# Antibody variants against a bacterial YCII-related domain-containing protein

The target is a bacterial YCII-related domain-containing protein: MPSHPVYVVTLRFADKSRAPAHMADHNAWLQRGFEEGVFLLSGSLQPNAGGVIIAHGLARAALETRLTEDPFVSHGVVTTDIAEIAAGRTDPRLAFLTA

The starting antibody Fv, numbered sequentially along each chain: VH: EVQLVESGGGLVQPGGSLRLSCAASGFTLKKFIMNWVRQAPGKGLEWVGEIVYDGWTTTTHYAESVKGRFTISRDDSKNSLYLQMNSLKTEDTAVYYCARLGVYSFLYDDDDELKAPWGQGTTVTVSS VL: DIVMTQTPLSLSVTPGQPASISCKSSQSLFHSTLSFALNWVLQKPGQSPQRLIYEASNADSGVPDRFSGSGSGTDFTLKISRVEAEDVGVYYCMQSVYYITFGQGTKLEIK

All structures and mutation effects described here come from computer prediction, not from measurement.

## Round 1: Heavy-chain I33T

Heavy-chain Ile33, in CDR-H1, rests against target Pro20, and I33T makes it smaller and more polar. The variant's predicted binding is far weaker than that of the starting design, which stays. No reliable placement on the target emerges, but the proline ring probably needs more hydrophobic cover than threonine offers.

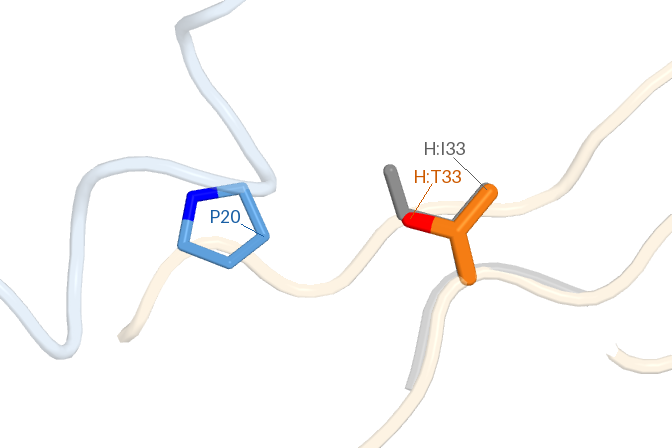
Heavy-chain I33T is overlaid on the earlier pose, with the old side chain gray, the new one orange and target Pro20 blue. Dashes in these pictures mark polar contacts in a single prediction; some don't hold up in repeat predictions, and the text doesn't count them.

## Round 2: Light-chain Y98K

Light-chain Tyr98, in CDR-L3, lies across target Ala24 and Ala28, one helical turn apart. Y98K exchanges its ring for a flexible, charged chain. Prediction places the variant far below the starting design, and it is dropped. Its binding geometry is uncertain, though alanine methyl groups are plausibly poor partners for a charge.

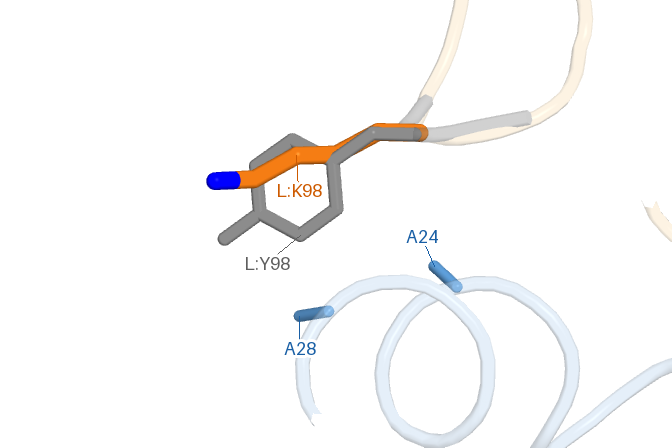
Light-chain Y98K is overlaid on the earlier pose beside target Ala24 and Ala28.

## Round 3: Light-chain V97L

Light-chain Val97, in CDR-L3, touches target Asn27 and shares a backbone hydrogen bond with it. V97L lengthens the side chain. As modeled, this appears to impair binding, so valine stays. The new contacts cannot be assigned with confidence, but leucine may be too bulky here.

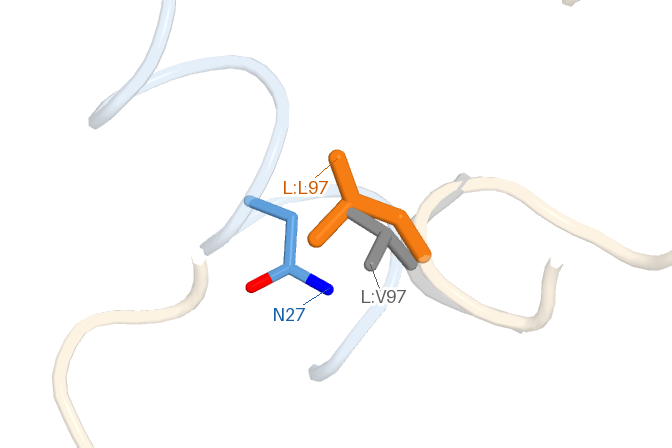
Light-chain V97L is shown with target Asn27.

## Round 4: Light-chain L34M

Light-chain Leu34, in CDR-L1, sits against target Phe13 and Phe72. L34M substitutes a longer, unbranched side chain. Modeling suggests that binding loosens greatly relative to the starting design, which is retained. No dependable pose is available to explain this; perhaps flexible methionine fits the rings less well.

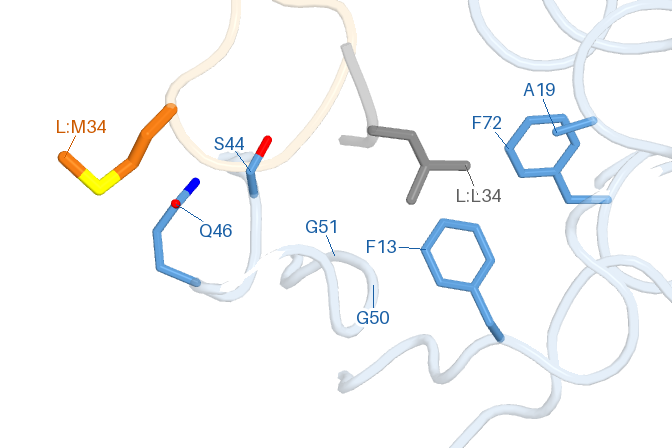
Light-chain L34M is overlaid on the earlier pose among target residues including Phe13 and Phe72.

## Round 5: Light-chain T33F

Light-chain Thr33, also in CDR-L1, hydrogen-bonds to target His26 and touches Gly51. T33F trades its small polar side chain for an aromatic one. Once it is in the sequence, affinity is expected to be higher, and this becomes the best design so far.

The ring reaches target Leu11, Phe13, Gly50, Gly51 and Val78 on the strands, plus helical Phe72. Glycines leave room for a large neighbor, and burying this hydrophobic pocket probably outweighs losing both the hydrogen bond and heavy-chain Phe106's packing against target Asn48.

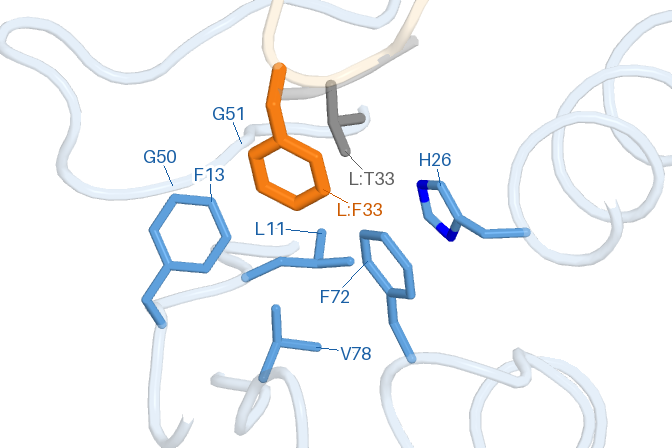
Light-chain T33F is shown with target Leu11, Phe13, His26, Gly50, Gly51, Phe72 and Val78.

## Round 6: Light-chain L34G

With phenylalanine next door, light-chain Leu34 no longer has a consistent target contact. L34G removes its side chain. Judged against the best design so far, the variant's predicted hold is firmer, and the mutation is carried forward.

Glycine only grazes target Ser44. Heavy-chain Leu107 gains contact with target Ala19, while heavy-chain Val52 loses target Pro20. Glycine's flexibility may help CDR-L1 settle now that light-chain Phe33 covers the rings leucine once touched.

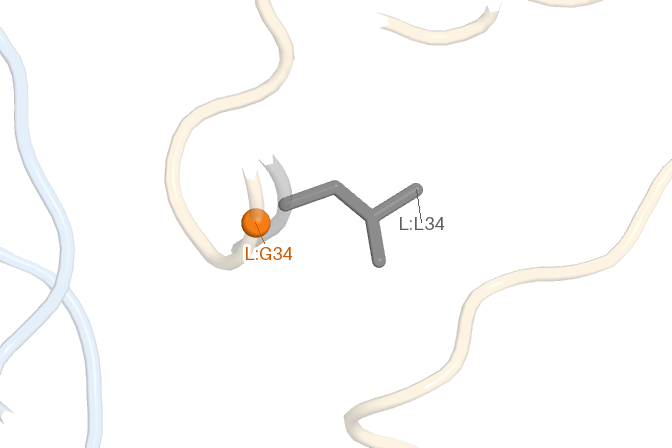
Light-chain L34G is shown with no target residue near enough to draw.

## Round 7: Heavy-chain I33Y

Heavy-chain Ile33 still rests on target Pro20, and I33Y puts a large ring there. The computed binding is weaker than in the best design so far, so isoleucine stays. Tyrosine keeps the proline contact, but heavy-chain Leu107 leaves target Ala19. Together with the threonine result, this suggests a preference for a medium-sized hydrophobic residue.

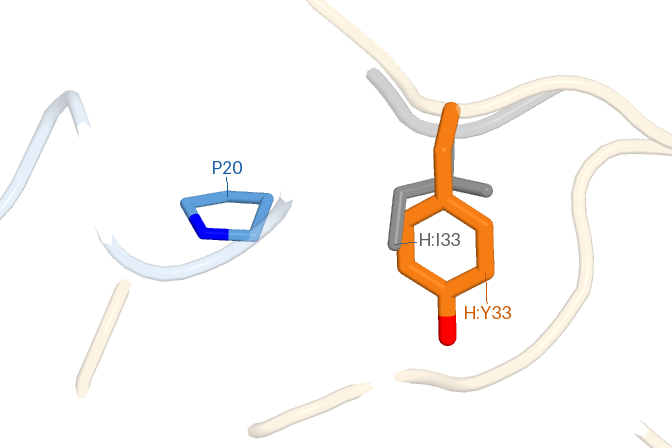
Heavy-chain I33Y is shown with target Pro20.

## Round 8: Heavy-chain V52G

Heavy-chain Val52, in CDR-H2, touches target Ala21. V52G deletes that side chain. Prediction places the variant about level with the best design so far, and it is not adopted. Glycine makes no lasting contact, heavy-chain Asp54 also loses Ala21, and heavy-chain Phe106 loses a backbone hydrogen bond to target Asn48. These contacts apparently contribute little.

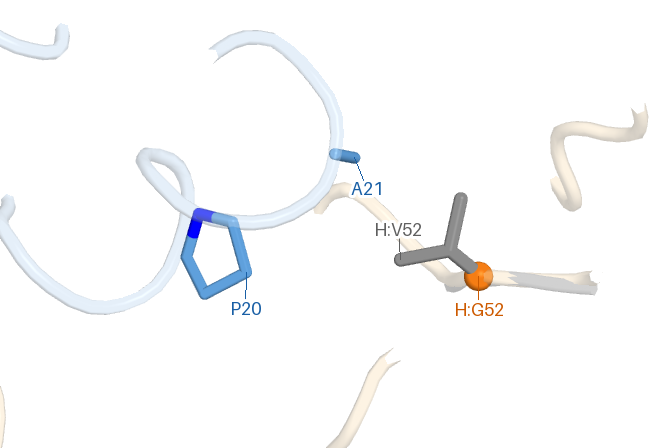
Heavy-chain V52G is shown with target Pro20 and Ala21.

## Round 9: Light-chain Y99S

Light-chain Tyr99, in CDR-L3, covers target Ala24. Y99S keeps a hydroxyl but removes the ring. In the model, this appears to impair binding severely, and tyrosine is retained.

Serine has no stable contact. Although light-chain Tyr98 picks up target Asn27, light-chain Gln27 loses target Gln31, light-chain Phe33 loses target Val78, and heavy-chain Phe106 loses its hydrogen bond to target Asn48. Such scattered changes suggest that the ring helps position the wider interface.

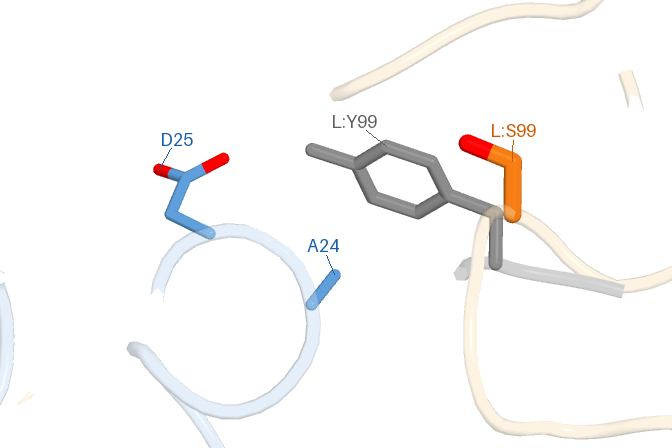
Light-chain Y99S is shown with target Ala24 and Asp25.

## Round 10: Heavy-chain S105T

Heavy-chain Ser105, in CDR-H3, has no regular partner on the target. S105T adds a methyl group. The modeled complex suggests essentially no change in binding, so serine stays. Threonine just brushes target Asn48, whose hydrogen bond with heavy-chain Phe106 disappears. The methyl probably buries too little surface to matter.

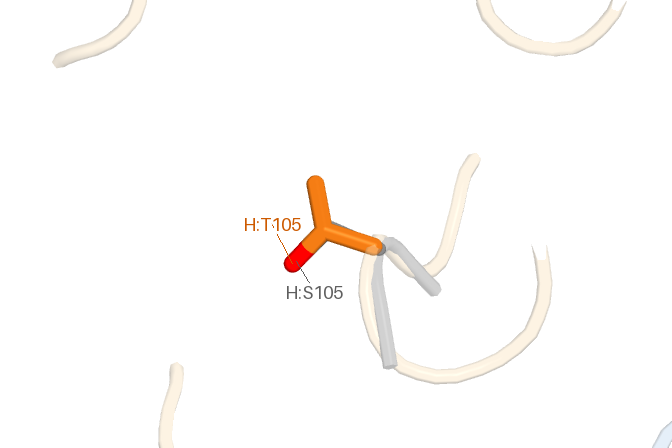
Heavy-chain S105T is shown with no target residue near enough to draw.

## Round 11: Light-chain V97A

V97A shortens light-chain Val97, which packs against and hydrogen-bonds to target Asn27. With alanine in place, predicted affinity is about unchanged, and the mutation is not kept. The backbone bond survives without the packing, while light-chain Tyr98 trades target Ala24 for Asn27. Valine's extra carbons therefore seem dispensable.

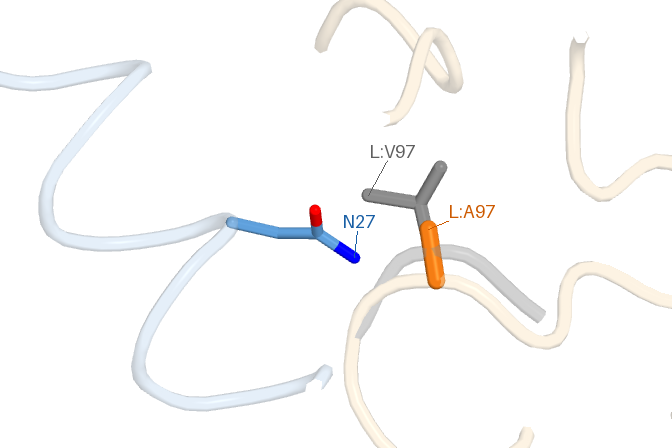
Light-chain V97A is shown with target Asn27.

## Round 12: Heavy-chain Y104F

Heavy-chain Tyr104, in CDR-H3, leans on target Met23. Y104F removes its hydroxyl. Compared with the best design so far, the predicted hold is neither appreciably firmer nor looser, and tyrosine stays. Phenylalanine still meets Met23, although heavy-chain Leu107 loses target Ala19. The ring probably does the work, since aromatics pair well with methionine.

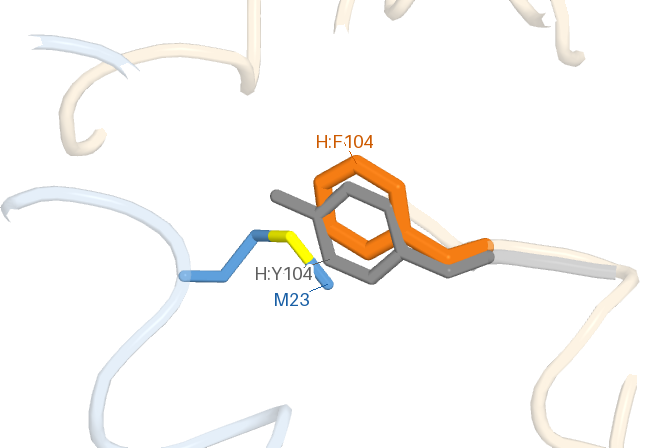
Heavy-chain Y104F is shown with target Met23.

## Round 13: Light-chain V97L

V97L again enlarges light-chain Val97 where it meets target Asn27, now with light-chain T33F and L34G present. Predicted binding is weaker than in the best design so far, which stands. Leucine keeps both the packing and the backbone hydrogen bond, so the contacts do not explain the decline. Since alanine is tolerated, crowding is a possibility.

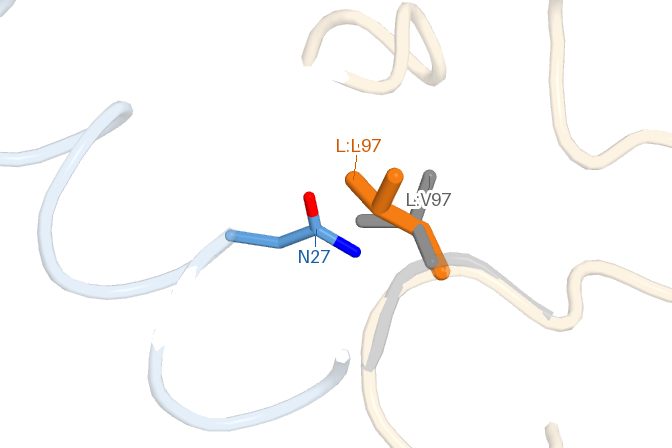
Light-chain V97L is shown beside target Asn27.

## Round 14: Heavy-chain V52A

V52A trims heavy-chain Val52, which touches target Ala21, to a methyl group. The calculation puts it roughly level with the best design so far, and valine stays. Alanine still reaches Ala21, while heavy-chain Asp54 and Phe106 lose the same contacts as with V52G. This position seems to need little bulk.

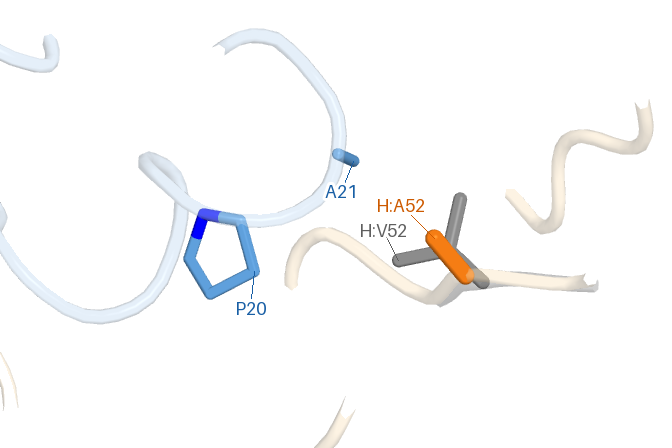
Heavy-chain V52A is shown with target Pro20 and Ala21.

## Round 15: Heavy-chain D54F

Heavy-chain Asp54, in CDR-H2, forms a salt bridge and a backbone hydrogen bond with target Arg18, hydrogen-bonds to His22, and touches Ala21 and His22. D54F replaces the carboxylate with a nonpolar ring. The modeled mutation appears to impair binding and is set aside.

Phenylalanine touches the same residues without any of the polar bonds, and heavy-chain Trp56 loses target Arg18. Packing alone seems unable to replace charge pairing here.

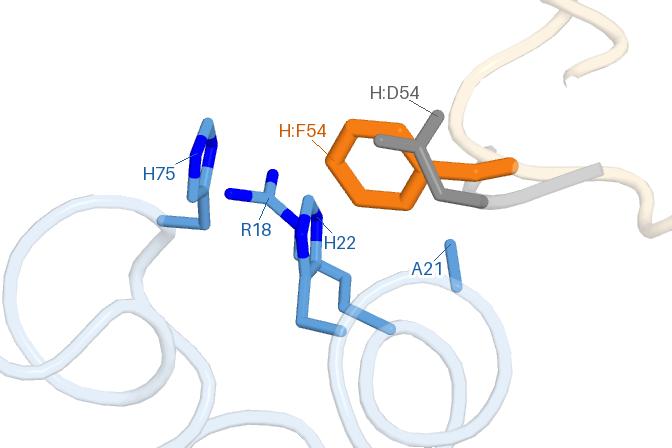
Heavy-chain D54F is shown with target Arg18, Ala21, His22 and His75.

## Round 16: Light-chain Y98K

Light-chain Tyr98 still spans target Ala24 and Ala28, and Y98K is now applied to the best design so far. The modeled complex suggests much looser binding, so tyrosine stays. Lysine scarcely reaches Ala24, and heavy-chain Leu107 loses target Ala19. As in round 2, this helix face seems to favor a broad, uncharged ring.

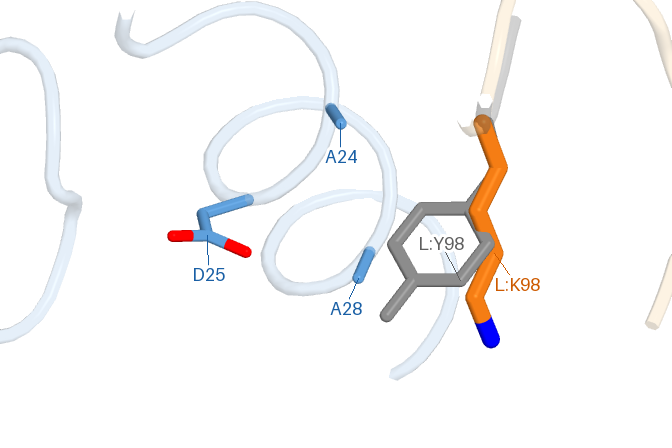
Light-chain Y98K is shown with target Ala24, Asp25 and Ala28.

## Round 17: Light-chain H31L

Light-chain His31, in CDR-L1, makes only glancing contact with target Asn27. H31L replaces its polar ring with a branched hydrocarbon. With this mutation, predicted affinity is higher than in the best design so far, and it is kept.

Leucine's contact with Asn27 is just as slight. Heavy-chain Leu107 gains target Phe13, while heavy-chain Phe106 loses its hydrogen bond to target Asn48. The local contacts do not explain the gain, which may come from a shift in how the loops sit.

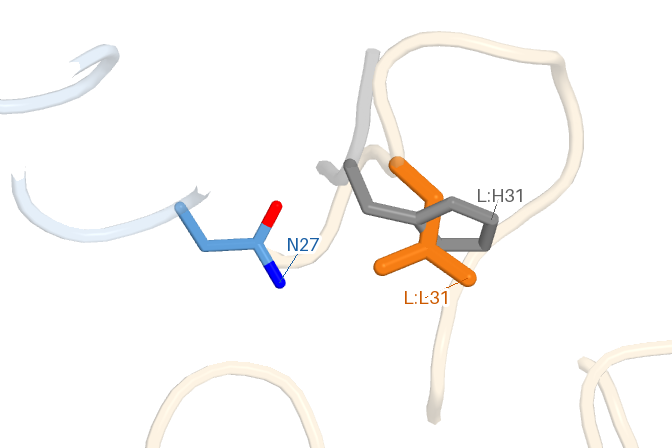
Light-chain H31L is shown with target Asn27.

## What this target wants from a binder

The best design overall carries light-chain H31L, T33F and L34G: VH: EVQLVESGGGLVQPGGSLRLSCAASGFTLKKFIMNWVRQAPGKGLEWVGEIVYDGWTTTTHYAESVKGRFTISRDDSKNSLYLQMNSLKTEDTAVYYCARLGVYSFLYDDDDELKAPWGQGTTVTVSS VL: DIVMTQTPLSLSVTPGQPASISCKSSQSLFLSFGSFALNWVLQKPGQSPQRLIYEASNADSGVPDRFSGSGSGTDFTLKISRVEAEDVGVYYCMQSVYYITFGQGTKLEIK

It is predicted to bind far better than the starting design, with moderate confidence in the modeled interface.

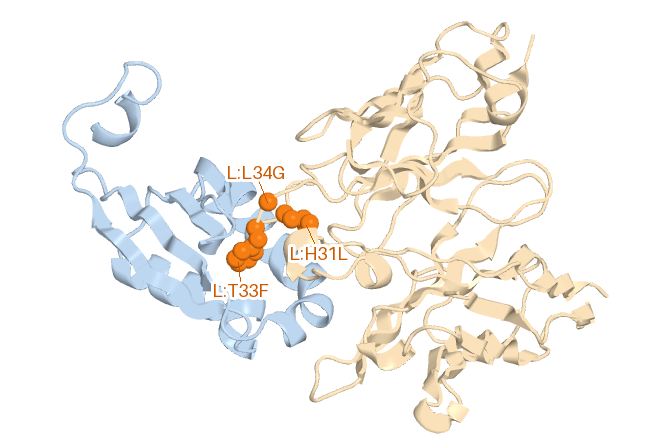
The final complex shows the target in pale blue, the antibody in pale orange and side chains that differ from the start as orange spheres.

The predictions favor phenylalanine at light-chain position 33, filling the pocket around target Phe13 and Phe72, accompanied by glycine at 34 and leucine at 31. Along the target's helical surface, they favor light-chain Tyr98 and Tyr99 over the Ala24 and Ala28 patch, medium-sized hydrophobic heavy-chain Ile33 on Pro20, and acidic heavy-chain Asp54 beside Arg18 and His22.

Either tyrosine or phenylalanine serves at heavy-chain position 104 against target Met23. Heavy-chain Phe106 and Leu107 add hydrophobic cover around target Phe13 and Met23, though no mutation tests them. Heavy-chain positions 52 and 105 and light-chain position 97 tolerate the small residues tried.

The predictions disfavor replacing the CDR-L3 tyrosines with charged or small polar residues, enlarging light-chain Val97, putting threonine or tyrosine at heavy-chain position 33, and trading the heavy-chain Asp54 salt bridge for hydrophobic bulk. Methionine at light-chain position 34 is also disfavored, at least in the starting design.